Interviewer: The target is the membrane-bound lysozyme inhibitor of C-type lysozyme from Yersinia enterocolitica.

Target sequence, whose residues take no prefix: CSLVQPKNETLHYQCGGTKLTVMQDNKQDKVSLVLDGKQLTLPQVRAASGAKYSDNHYTFWSKGNTAFVERDEKVIINDCRLLTTPNDSILQGEDR

Starting antibody Fv, numbered sequentially along its heavy (H:) and light (L:) chains: VH: QVQLVQSGAEVKKPGASVKVSCKGSGYGGKYDEIHWVRQAPGQRLEWIGEIMVHYEITYYNQKFKGRVTLTVDISASTAYMELSSLRSEDTAVYYCARWWVDETDNTLETVWGQGTLVTVSS VL: DVVMTQSPLSLPVTPGEPASISCRSSQSLRVSRGFSALNWYLQKPGQSPQLLIYGASDRASGVPDRFSGSGSGTDFTLKISRVEAEDVGVYYCMQPLFLPKTFGQGTKVEIK

Computed backbone of the complex, before any changes:
């Protein structure tokens, strides 16, 4: 059976009082996000658990529906929770 | 690789709490994760939670509904798991395990404790 | 919770013969094109679990090369090319990607 490769996904997190949008590129094993006014693209790297993406300056590390961001070995965004949003459901199957 | 040393067996009554210690050497590496896993008699392994030592971030299995607290004392190289409001179904062997990625080659390393039997009976 | 399902649950073997254990997850464990977050553990009688395989196919330090793992996504296999007496015990697959982290039911390997 031929399997379609996973599509890119946009993930929306609530991190305390702020929101974080992460674009997951499953074809190239990367995530993209905007931090410090900059577009970042972080490749997947090995972790003991969860999914970790890092360019040796920034790290995005998810564990289930949670995540945090590290910059230069310090956590700068914490307590992120993945939001479930109707927009993701609406985008699939949209005729327009 | 030196095994983690856990505190001894405990017998508790329902409603009590238990605090299990897990002593290693040199906790505090950036990627150190201390995991806690239990095994009831004849049952599968069940993950309780983890603490990411450097980041001071904890993750818990929601099955325990806030009854579990994980902490670490870095200067004493000792991690702790406290489980409160004990029930008879909490009778199990409780294991700690240190997992980390070696920074030089990104390999996964693991070390386990010997297990701590906690018996909950009236 | 991600359900991990092992088959078989009991596996009597003759020493020197191959053994194969399958594991299926209820959700994909693929993190990257060449990496799925799936670990295999062996718990020998009376002992703590020990890591055999991580990342579906990488052998942990000190694990003999008769142990190999394969698979990706949702379907995984642990193979022992020639079972030895010291290999008896319960084998667990485990996913460390989602919360809670979850183990399979276990496969008891024993000498018949």
């Amino acid at each position: 059976c031929s399997l379609v490769q996973p599509k890119n996904e946009t993930l929306h997190y609530q991190c305390g009082g702020t929101k974080l949008t992460v674009m997951q590129d499953n074809k190239q094993d990367k995530v993209s996000l905007v931090l410090d006014g900059k577009q970042l693209t972080l490749p997947q790297v090995r972790a003991a658990s969860g999914a970790k993406y890092s360019d040796n300056h920034y790290t995005f590390w998810s564990k289930g529906n949670t995540a945090f961001v590290e910059r230069d070995e310090k956590v700068i965004i914490n307590d992120c929770r993945l939001l479930t949003t109707p927009n993701d459901s609406i985008l699939q199957g949209e005729d327009r | 690789q030196v095994q983690l040393v856990q505190s001894g067996a405990e017998v508790k009554k329902p409603g009590a709490s238990v605090k299990v210690s897990c002593k290693g050497s040199g906790y505090g590496g950036k990627y150190d994760e201390i995991h806690w896993v239990r095994q009831a008699p004849g049952q599968r392994l069940e993950w309780i939670g983890e603490i990411m030592v450097h980041y001071e971030i904890t993750y818990y299995n929601q099955k325990f509904k806030g009854r579990v607290t994980l902490t670490v004392d870095i200067s004493a190289s000792t991690a702790y798991m406290e489980l409160s409001s004990l029930r008879s179904e909490d009778t199990a062997v409780y294991y700690c395990a240190r997992w980390w990625v070696d920074e030089t080659d990104n390999t996964l390393e693991t070390v386990w404790g010997q297990g701590t039997l906690v018996t909950v009976s009236s | 919770d991600v359900v991990m399902t092992q088959s078989p649950l009991s596996l009597p073997v003759t020493p020197g013969e191959p053994a194969s254990i399958s594991c299926r997850s209820s959700q994909s464990l693929r993190v990257s094109r060449g990496f799925s977050a799936l670990n295999w553990y062996l718990q020998k009688p009376g002992q703590s679990p020990q890591l055999l395989i991580y990342g579906a196919s990488d052998r942990a330090s000190g694990v003999p090369d008769r142990f190999s793992g394969s698979g990706s996504g949702t379907d995984f296999t642990l193979k022992i090319s020639r079972v030895e007496a010291e290999d008896v015990g319960v084998y667990y697959c485990m996913q460390p990607l989602f919360l809670p982290k979850t183990f399979g039911q276990g496969t008891k390997v024993e000498i018949k």

All structures and binding effects here are predicted, not measured.

After H:I57→Q/L:R33→W/L:L97→N, does binding go down or up?

Designer: Predicted binding goes down, so the parent sequence, our running best, stays. H:Q57 trades hydrophobic contact with F68 for a hydrogen bond to N78. L:W33 lies against Q5 and P6 but loses arginine's bond to the K27 backbone, and L:N97 gives up packing against G50 and A51. Any of these losses could matter.

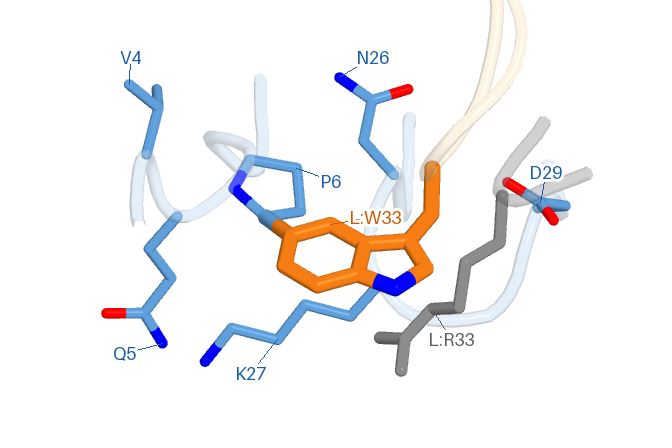
L:R33→W near Q5, P6, K27 and D29, with the old side chain gray, the new one orange and target residues blue. Only one of the repeated predictions is pictured each time, with dashes for its possible hydrogen bonds; the description keeps to bonds found in a majority of the models.

Interviewer: Would swapping the parent sequence for H:I57→L/H:N106→W/L:R30→D improve binding?

Designer: No, it is a predicted setback. H:L57 still meets F68, H:W106 covers V45 and R46, and L:D30 has no lasting contact. Elsewhere, H:K30 loses its salt bridges to E70 and E73, which may outweigh the added packing.

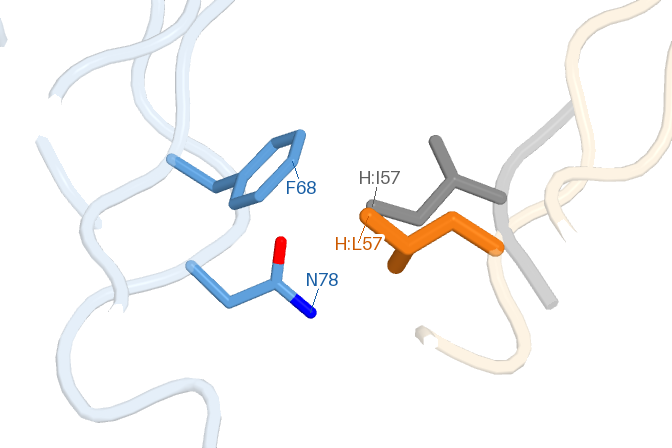
H:I57→L beside target residues F68 and N78.

Interviewer: Describe the change in affinity from L:P96→H.

Designer: Predicted affinity rises, and this candidate becomes the parent sequence. Histidine preserves the S49 contact and the backbone pairing with G50. Its side chain also hydrogen-bonds to the G50 backbone, which proline's cannot do, and that probably explains the gain.

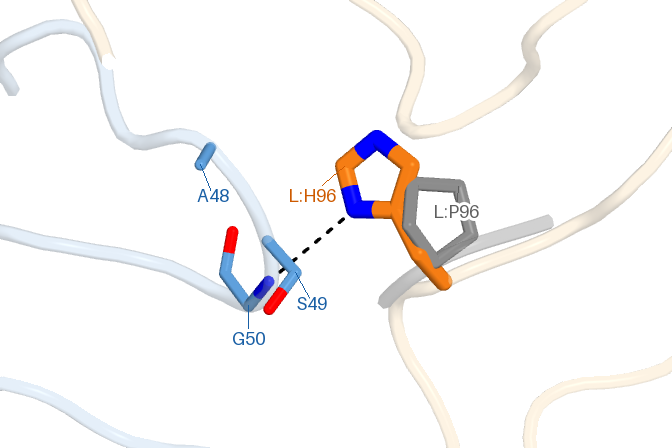
L:P96→H beside target residues A48, S49 and G50.

Interviewer: Rate H:G29→F/H:H54→K as positive, negative or null for affinity.

Designer: Slightly positive in the prediction, and both replacements carry forward. H:H54 only grazed E70 and E73, whereas the longer, positively charged lysine forms salt bridges with both. H:K30 loses those same bridges, perhaps limiting the benefit. H:F29 makes no stable contact, but its share cannot be separated out.

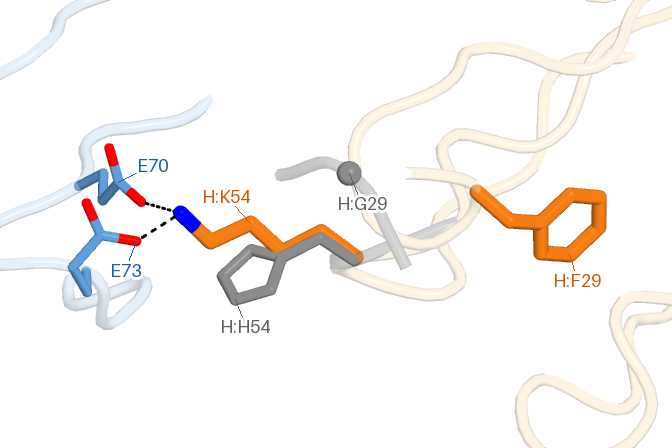
H:H54→K and H:G29→F, with target residues E70 and E73.

Interviewer: Is H:E50→W/L:R33→W/L:H96→W a stronger binder than the parent sequence?

Designer: No, it is predicted to be far weaker. The replacements remove side chains that formed a salt bridge with K63 and hydrogen bonds to the K27 and G50 backbones. Three bulky tryptophans may also crowd the interface, but the modelled placement is too uncertain to interpret new contacts.

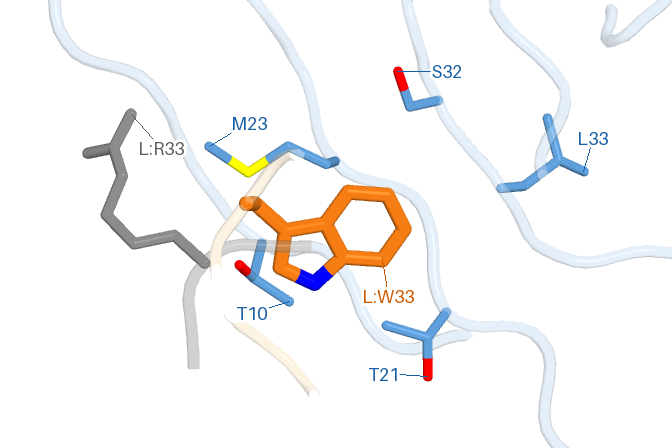
L:R33→W, with the old binder laid onto the new pose, near target residues T10, T21 and M23.

Interviewer: Does H:T104→Y/L:H96→P weaken or strengthen the association?

Designer: It slightly weakens the modelled association. Neither residue at H:104 engages the target steadily, while restoring proline removes the extra hydrogen bond to G50. That fits the earlier case for histidine, which stays.

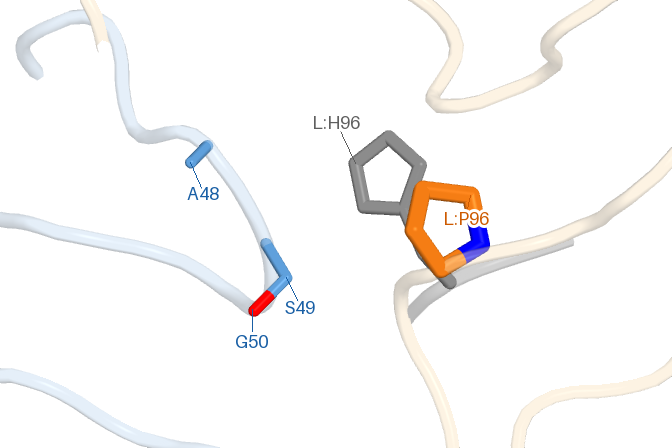
L:H96→P beside target residues A48, S49 and G50.

Interviewer: After H:T58→D/H:N106→Q/L:S32→R, does binding go down or up?

Designer: Computed binding goes down. H:D58 gains a salt bridge to R96, and H:Q106 trades packing against R46 for a backbone hydrogen bond. L:R32 reaches Q24 and Y53 but loses serine's D29 contact and Q44 hydrogen bond. Salt bridges from H:K54 to E70 and L:R30 to D29 also disappear, so the gains may not cover the losses.

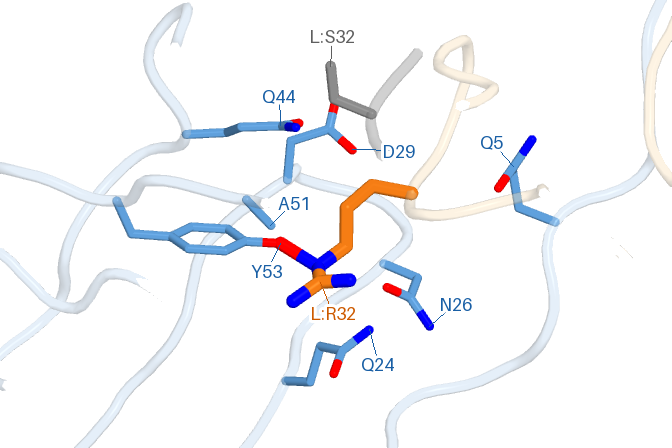
L:S32→R among target residues Q24, D29, Q44 and Y53.

Interviewer: Would swapping the parent sequence for H:W99→M/H:N106→Q improve binding?

Designer: No, the predicted change is lateral, so neither is kept. H:W99 rests against A48 and S49, while the slimmer methionine only brushes A48. New hydrogen bonds, including the H:Q106 backbone to R46 and H:E50 to S49, may compensate.

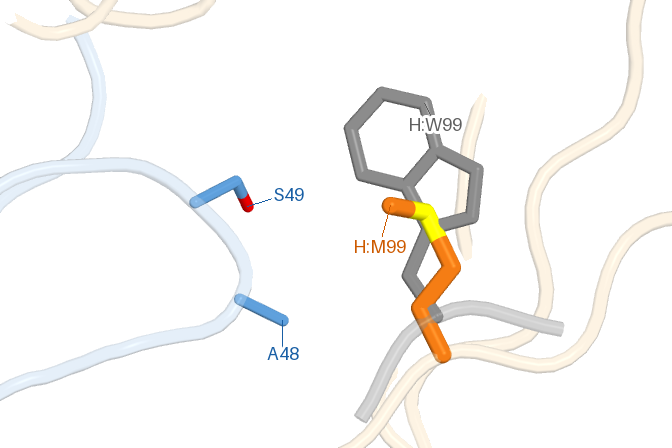
H:W99→M beside target residues A48 and S49.

Interviewer: Describe the change in affinity from H:T107→S/L:F35→T/L:K101→Y.

Designer: Predicted affinity holds steady, and the parent sequence stands. L:Y101 removes a positive charge near K63 and hydrogen-bonds to S49 and the G50 backbone. Possibly offsetting this, L:T35 nearly loses touch with R46, and H:K54 loses both salt bridges. H:107 has no regular contact either way.

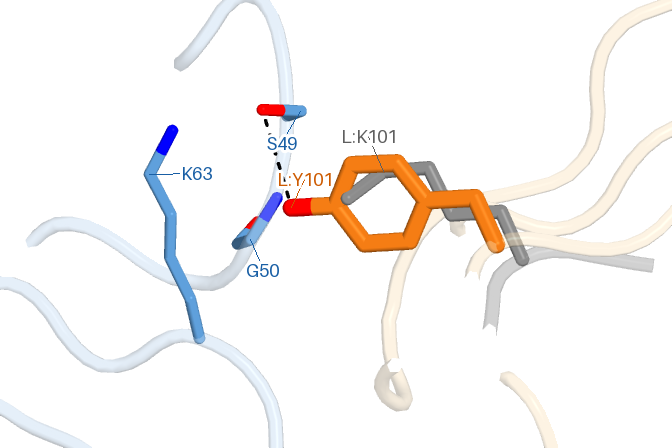
L:K101→Y near target residues S49, G50 and K63.

Interviewer: Rate H:Y55→M/H:N106→W as positive, negative or null.

Designer: Most likely null for predicted affinity. H:M55 keeps hydrophobic contact with F68 and V75 but lacks tyrosine's hydrogen bond to E70. H:W106 adds V45 to the R46 contact, while H:W99 loses A48 and S49. These shifts may cancel.

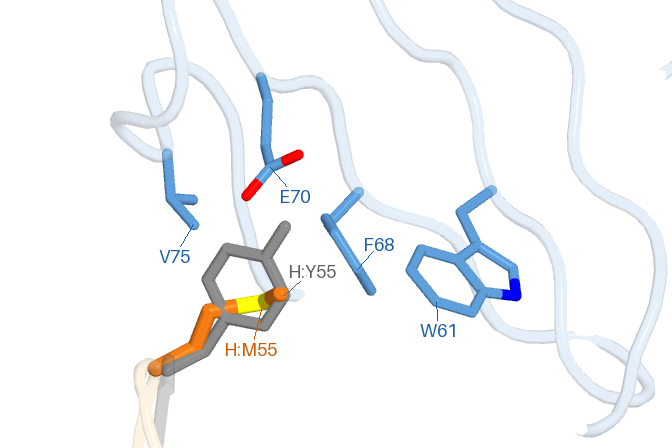
H:Y55→M among target residues W61, F68, E70 and V75.

Interviewer: Is H:N106→W/L:F35→Y a stronger binder than the parent sequence?

Designer: No, it is expected to be equivalent. L:Y35 lies against R46 as phenylalanine did. H:W106 adds V45 packing and a backbone hydrogen bond to R46, yet the extra coverage brings this candidate no evident advantage.

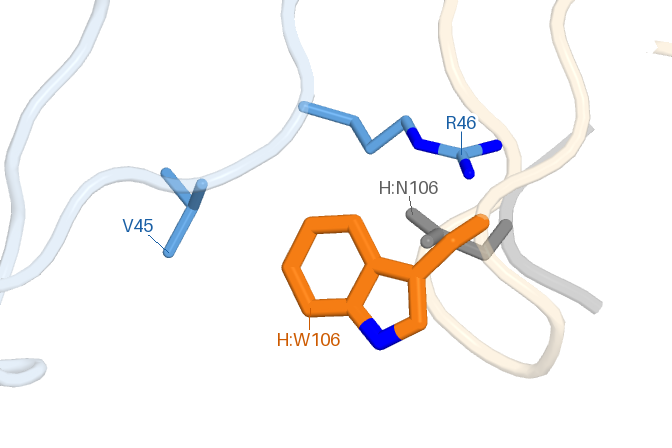
H:N106→W beside target residues V45 and R46.

Interviewer: Does H:Y31→D/L:F35→T/L:F98→N weaken or strengthen the association?

Designer: It slightly strengthens the predicted association, and all three enter the parent sequence. Each exchanges an aromatic ring for a smaller polar group. H:31 has no persistent contact just before or after, L:T35 lets go of R46, and L:98 still only skims G64. The contacts do not explain the gain.

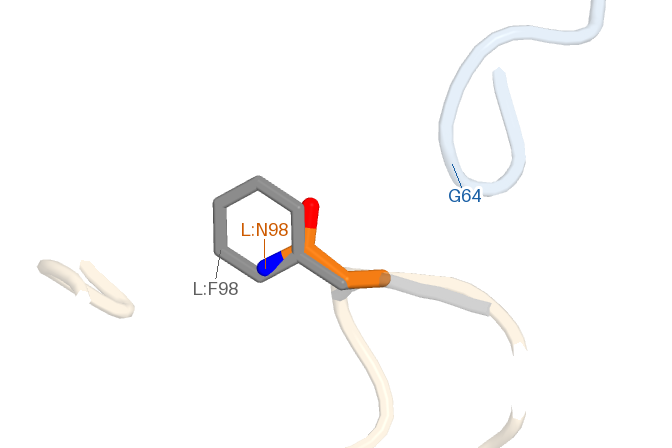
L:F98→N beside target residue G64.

Interviewer: After H:E109→Y/L:L29→V, does binding go down or up?

Designer: Predicted binding stays level, so neither is kept. Neither position holds a target contact before or after, which probably explains the tolerance.

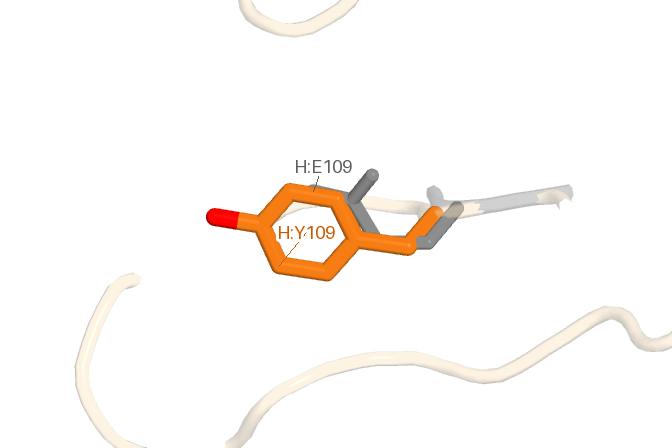
H:E109→Y, with no target residue close enough to draw.

Interviewer: Would swapping the parent sequence for L:R33→N improve binding?

Designer: No, it is a sideways move in the prediction, and arginine stays. Asparagine retains the backbone hydrogen bond to D29 and loses the bond to K27. Instead it nestles against D29 and Q44 and hydrogen-bonds to Q44, apparently an even exchange.

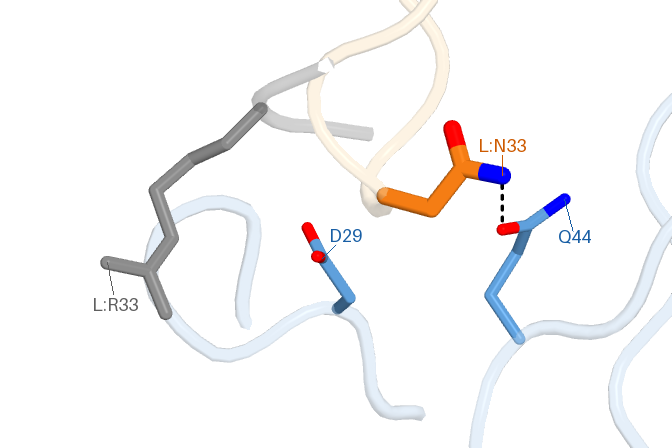
L:R33→N near target residues D29 and Q44, with the old binder laid onto the new pose.

Interviewer: Which design is best overall?

Designer: The one carrying H:G29→F/H:Y31→D/H:H54→K/L:F35→T/L:P96→H/L:F98→N. It is predicted to bind far better than the start, with a confidently modelled interface.

Its sequence: VH: QVQLVQSGAEVKKPGASVKVSCKGSGYGFKDDEIHWVRQAPGQRLEWIGEIMVKYEITYYNQKFKGRVTLTVDISASTAYMELSSLRSEDTAVYYCARWWVDETDNTLETVWGQGTLVTVSS VL: DVVMTQSPLSLPVTPGEPASISCRSSQSLRVSRGTSALNWYLQKPGQSPQLLIYGASDRASGVPDRFSGSGSGTDFTLKISRVEAEDVGVYYCMQHLNLPKTFGQGTKVEIK

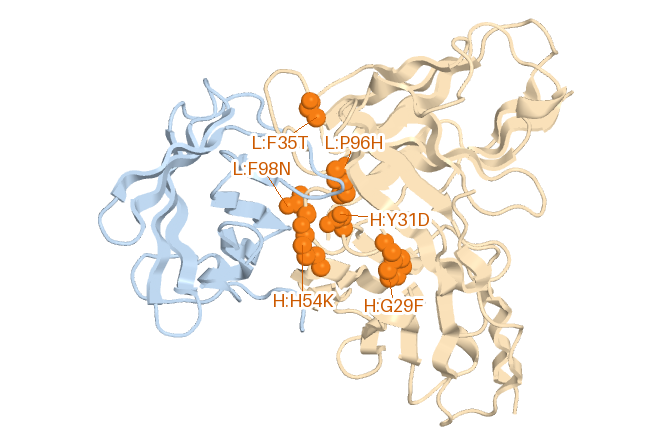
The whole final complex, with the target pale blue, the binder pale orange and side chains that differ from the start as orange spheres.

Interviewer: What does this target want from a binder?

Designer: The predictions favor a close fit around the R46–G50 loop. The clearest evidence is for histidine at L:96, hydrogen-bonding to the G50 backbone. Hydrophobic H:W99, H:V101 and H:L108 cover the loop, while acidic L:D58 pairs with R46.

On the strands, the favored design pairs acidic H:E33 and H:E50 with K63, and basic H:K54 with E73, although that lysine's benefit is never isolated. H:M52, H:Y55 and H:I57 supply hydrophobic surface for the patch formed by W61, F68 and V75.

Aromatic rings appear optional at H:55, H:99 and L:35, L:33 accepts asparagine, and enlarging H:106 shows no clear benefit. The predictions discourage installing tryptophans at H:50, L:33 and L:96 together. More tentatively, since those replacements come only in combinations, they favor keeping isoleucine at H:57 and a small polar side chain at L:32.